# Side-chain replacements in a minibinder against PilZ

The starting design was a 73-residue minibinder that rested two helices against strands and loops of the pilus assembly protein PilZ from Sphingomonadaceae. All structures and binding effects described here, however plausible, were computed rather than measured.

Target sequence: MAFASEQQQADARRHGRHRIMLAATFFSVHGEANGVLLDVSQGGAMLSASPPPPVGCRLLLERQNLEIPGIVRWVEGNRFGVQFEEPLSEPIVMALVSKGSQHNAN

Starting binder: SLLERAKELIRQLKAARAARDYERLGRVAEQLRDVRHRGPNDPAVQAFLAQHYPLMLDVKFEVVYWRKRQAAQ

Here is the predicted structure of the unmutated complex.
Amino acid sequence: MAFASEQQQADARRHGRHRIMLAATFFSVHGEANGVLLDVSQGGAMLSASPPPPVGCRLLLERQNLEIPGIVRWVEGNRFGVQFEEPLSEPIVMALVSKGSQHNAN
Amino acid sequence: SLLERAKELIRQLKAARAARDYERLGRVAEQLRDVRHRGPNDPAVQAFLAQHYPLMLDVKFEVVYWRKRQAAQ
């Protein structure tokens, strides 16, 4: 049971099934903006922002000292999809989706 | 002042870039980001950083690509 659960999580992460809600920053010629990272795969990510960057916008996605270049491929409402310039390794995807905090609130 | 710190960091950014010192370039870029976050309601600081944003953006990409090269070697 534990092994199957761990394998299912690993498979979901590989196939773009990392559904999350994590703060992220992105940088483009339009400036620095804050967004919410909603989904991550090796090939890309889905985010929300108000306003979202336009389609074709080159940006740098930043979270937890990871900085990942990508291009906006679609915009729907406040959500947008980013294709990474190069596919991410699995360790980088996992680092990107980690909570990052080692300290719990007391 | 926070504005004087921003001006000094921009000078350091340009110097590190000219020297191709990408470790220092990355550190200075982070310090500039910190300055921006400490002074959100300081119009002189925000105007100064806005004037230099294209340089700072180019530096961010340069540092990212340099780090990728280091990891690949």

On binder helix 3, Y53 and L57 lay along target residues F27 to G31, while K60, F61 and V64 surrounded target L60. Binder Y65 and K68 reached target E85 and E86, respectively. From helix 2, R33 and R36 formed salt bridges with target E62 and E32, and E30 sat near target E67. Each variant was built from, and compared with, the best design so far, called the parent.

## Y53S and V64Y

This pair was predicted to be neutral, so the parent stayed. Serine gave up tyrosine's hydrogen bonds to the backbone of target S28 and G31 and touched V29 instead. Binder Y64 kept only target P69 among valine's partners. New packing between binder M56 and target F27 may have offset these losses.

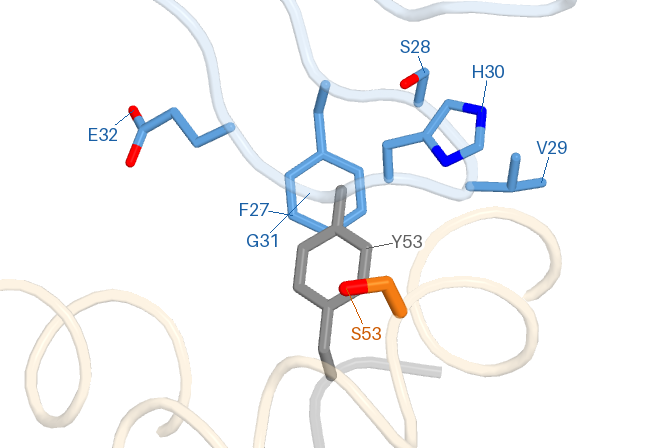
Y53S beside target F27 to E32, with the old side chain gray, the new one orange and target residues blue. Dashes in these pictures mark polar contacts in a single prediction; a bond that most other predictions lack is treated as absent in the text.

## Y53R and L57M

The modelled interaction became much weaker. Arginine hydrogen-bonded to the backbone of target V29 rather than S28 and G31, while methionine left target F27 and V29 for R58 to L60. The binder also shifted, suggesting that these long, flexible side chains suited the original seating poorly.

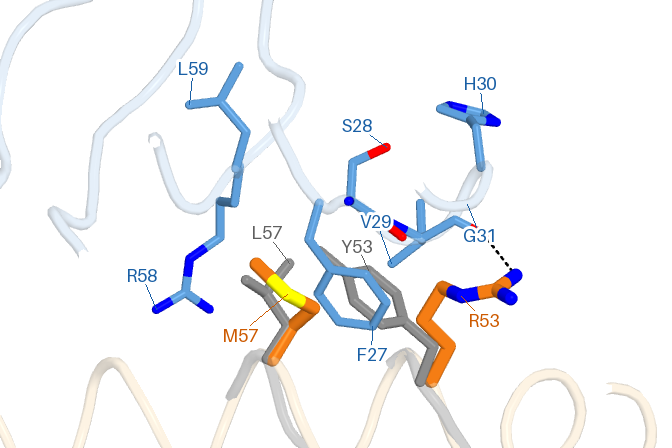
Y53R and L57M near target F27 to G31, R58 and L59, with the old binder overlaid on the new pose.

## K60L and Y65W

This variant ranked worse. Leucine preserved lysine's packing against target F27 and L60 but could not replace its salt bridge to E67. Tryptophan lost tyrosine's hydrogen bonds to target R58 and E85 and found no lasting partner. Either polar loss could have contributed.

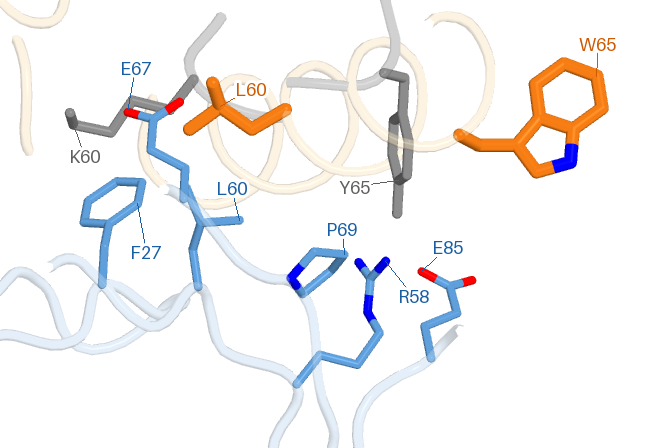
K60L and Y65W with target F27, R58, L60, E67, P69 and E85.

## L57I and K68F

These replacements were predicted to be strongly deleterious. Isoleucine, which branches closer to the backbone than leucine, no longer reached target V29. Phenylalanine traded the salt bridge to target E86 for packing against I68 and P69, which apparently did not make up for the losses.

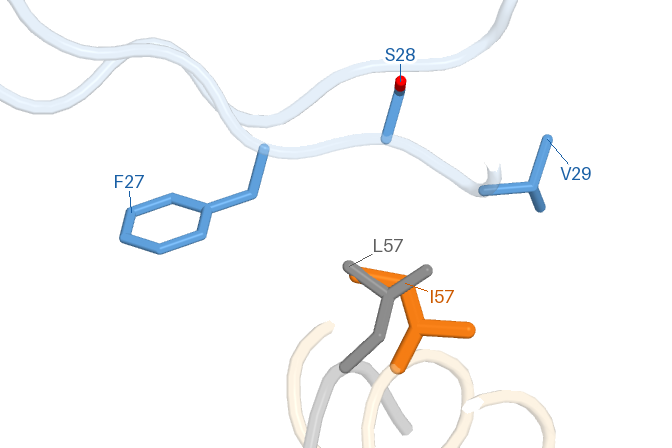
L57I beside target F27, S28 and V29.

## R36F and R67M

Predicted binding was essentially unchanged, and neither replacement was kept. Phenylalanine still lay against target E32, without the salt bridge, and methionine lost only a glancing contact with target E67. The charge at binder position 36 therefore seemed dispensable.

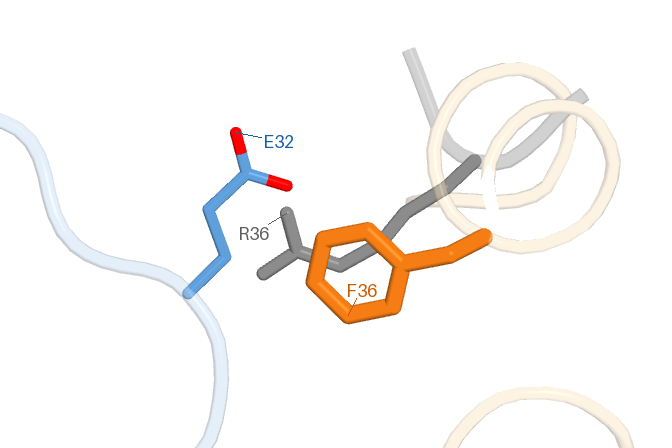
R36F beside target E32.

## F61L and K68Q

The pair was predicted to strengthen binding and became the parent. Leucine kept target R58 and exchanged L59 and L60 for P69, while glutamine reduced the salt bridge with target E86 to a faint contact. Binder Y53 lost its backbone hydrogen bonds but settled against target F27 and H30, and binder P54 met target V29. This repacking may have outweighed the polar losses.

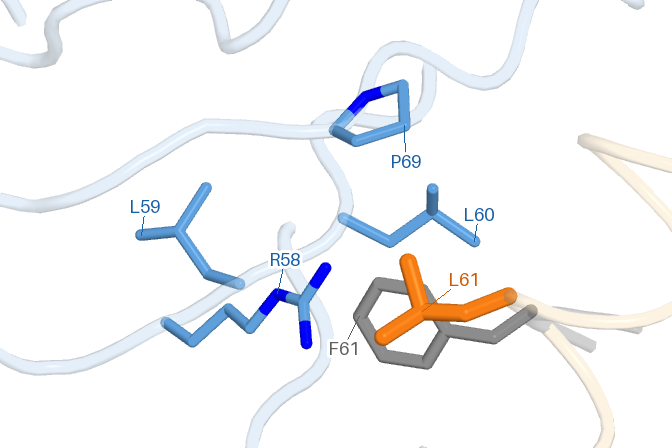
F61L among target R58, L59, L60 and P69.

## K60N and R67N

This variant ranked far worse. In the new parent, binder K60 paired with target E62 and E67, and binder R67 also paired with E67. The short, uncharged asparagines lost those salt bridges, and position 60 also let go of target F27. Both reach and charge probably mattered at this acidic patch.

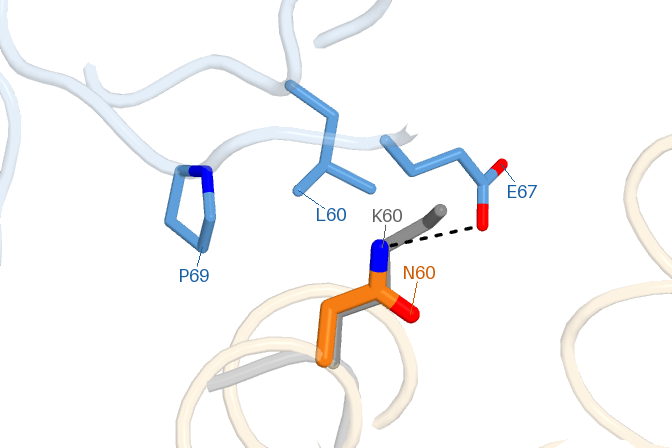
K60N near target L60, E67 and P69, with the old binder overlaid on the new pose.

## E30V and R67P

The combination was predicted to be highly deleterious. The binder could not be placed reliably, so its new contacts were unknown. Valine removed a negative charge near target E67, but proline removed that residue's arginine partner. Lacking a backbone amide hydrogen, proline may also have disrupted helix 3.

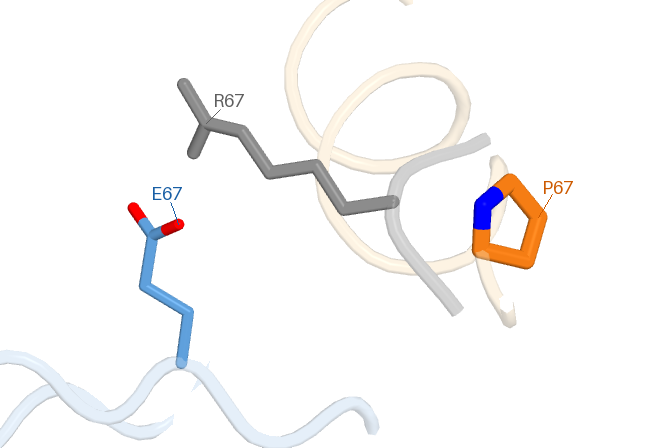
R67P near target E67, with the variant superimposed on the earlier design's pose.

## E30N and L61W

The modelled interaction stayed about as strong, and the parent was retained. Asparagine removed the like charge near target E67. Tryptophan added target L59 and L60 to leucine's contacts, but binder H37 lost a hydrogen bond to target E32. Gains and losses may have cancelled.

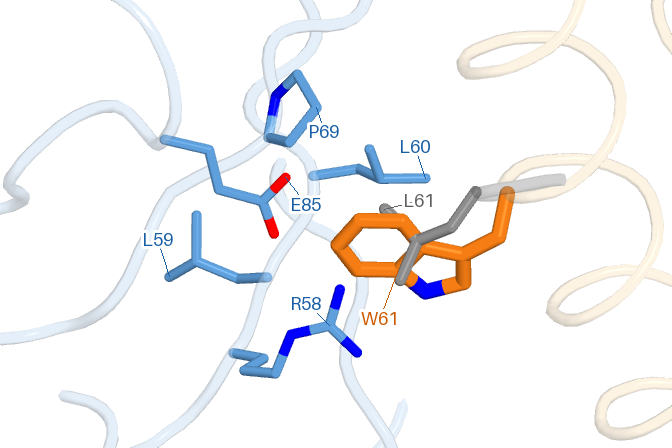
L61W with target R58, L59, L60, P69 and E85.

## Y53L and Y65I

Replacing these tyrosines was predicted to weaken binding greatly. Leucine held target F27 and V29 but lost H30 and G31. Isoleucine, with no hydroxyl, lost the hydrogen bond to target E85, along with packing against P69. The binder moved, perhaps because two widely separated anchors had loosened together.

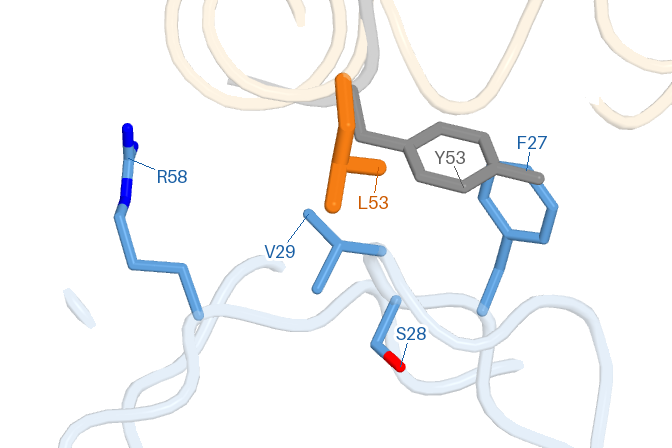
Y53L near target F27, S28, V29 and R58, with the old binder overlaid on the new pose.

## P54M and K60M

The variant ranked below its parent. Binder M54 touched target V29 as proline had, and M60 retained target F27 and L60 but lost the salt bridges to E62 and E67. As with K60L, a hydrophobic side chain seemed to do only part of lysine's job.

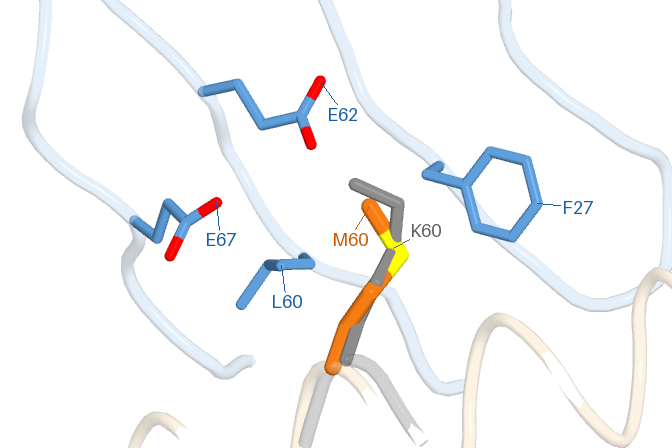
K60M with target F27, L60, E62 and E67.

## Y53R and L57F

Predicted binding weakened. Arginine stayed on the target's V29 to G31 loop but lost F27. Phenylalanine spread onto target V29, R58 and L59, while binder P54, M56 and L61 lost contact with target V29, F27 and R58, respectively. The larger ring may have displaced its neighbours.

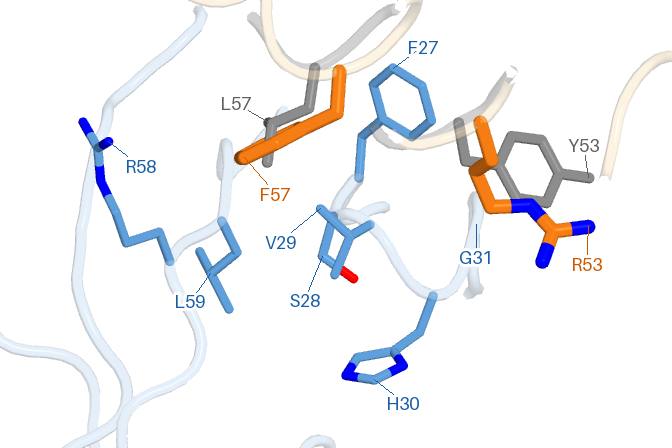
Y53R and L57F with target F27 to G31, R58 and L59.

## L25A and Q68K

This pair was predicted to be beneficial and was carried forward. Lysine's return restored the salt bridge to target E86, which glutamine had only grazed. That was the likelier cause, since neither residue at binder position 25 held a target contact, although an indirect effect of alanine remained possible.

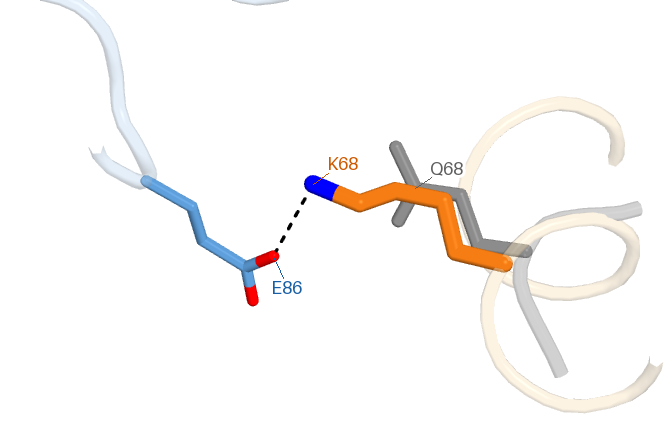
Q68K beside target E86.

## L57Y and Y65I

The modelled interaction got weaker. Tyrosine at 57 extended leucine's contacts to target V29 and R58 to L60, but binder Y53 lost target F27. Isoleucine gave up packing against target P69 and E86 and the hydrogen bond to E85. Crowding at 57 or the lost anchor at 65 could have been responsible.

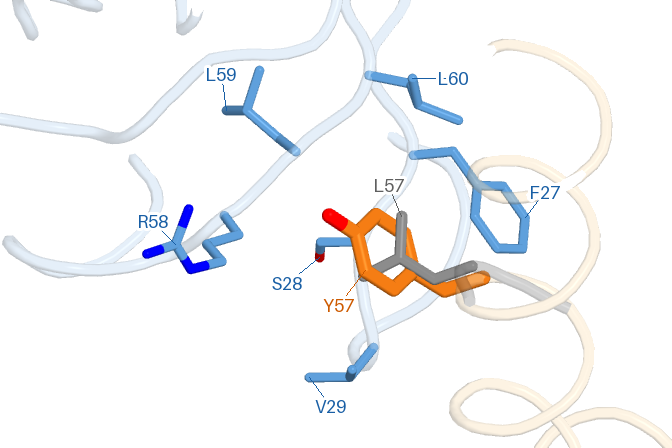
L57Y with target F27 to V29 and R58 to L60.

## E30R and R36S

This variant ranked better and became the parent. The contacts did not explain why: position 30 had no persistent partner before or after, serine lost the salt bridge to target E32, and binder K60 lost its bridge to target E67. Reversing the charge at 30 might have improved longer-range attraction to the acidic site.

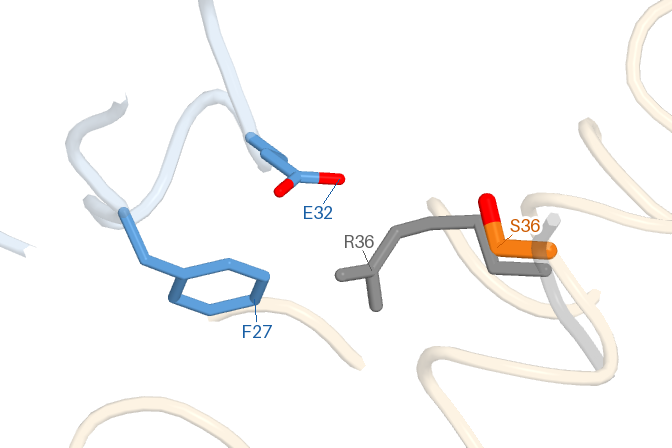
R36S near target F27 and E32.

## K60Q and L61P

These replacements were predicted to weaken binding severely, and no dependable bound arrangement emerged. The parent's K60 had engaged target F27, L60 and E62, and its L61 had covered target R58 and P69. Glutamine removed the charge, while proline probably distorted the main binding helix.

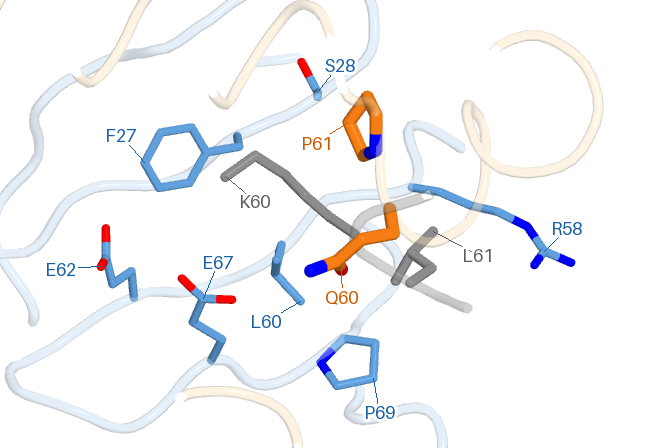
K60Q and L61P with target F27, S28, R58, L60, E62, E67 and P69.

## The final design: L25A, E30R, R36S and F61L

The best design carried these four replacements, with K68 back as it began. It ranked far better than the start, and its interface was predicted with confidence.

Final binder: SLLERAKELIRQLKAARAARDYERAGRVARQLRDVSHRGPNDPAVQAFLAQHYPLMLDVKLEVVYWRKRQAAQ

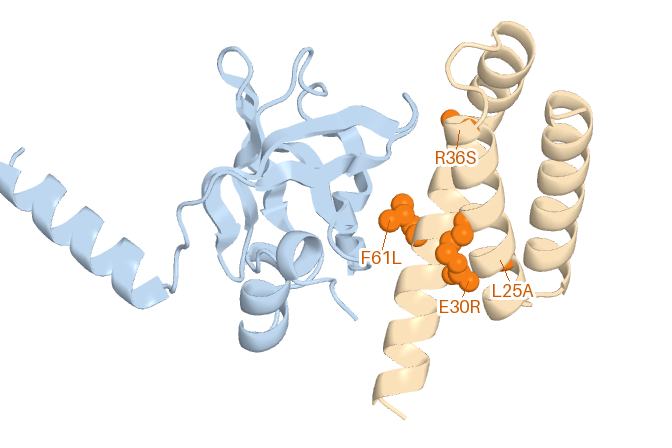
The final complex, with the target pale blue, the binder pale orange and side chains that differ from the start as orange spheres.

## What this target wants from a binder

Helix 3 carried most of the modelled interface, with R33 and H37 from helix 2 holding target E32. Because replacements came in pairs, preferences at single positions remain inferences.

The predictions favored long, positive side chains facing the target's glutamates: binder K60 at E62, R67 at E67 and K68 at E86. They also favored moderately sized aliphatic residues, with binder L57 on target F27 and S28, and binder L61 and V64 around target P69, although tryptophan was tolerated at 61. Tyrosine suited position 65, where it both packed and hydrogen-bonded, and position 53, although serine there was neutral in one pairing. Position 36 did not need a charge.

The changes to avoid, by these predictions, were proline at 61 or 67, uncharged residues at 60, and replacements of L57 or Y65, even when a bulkier side chain touched more of the target.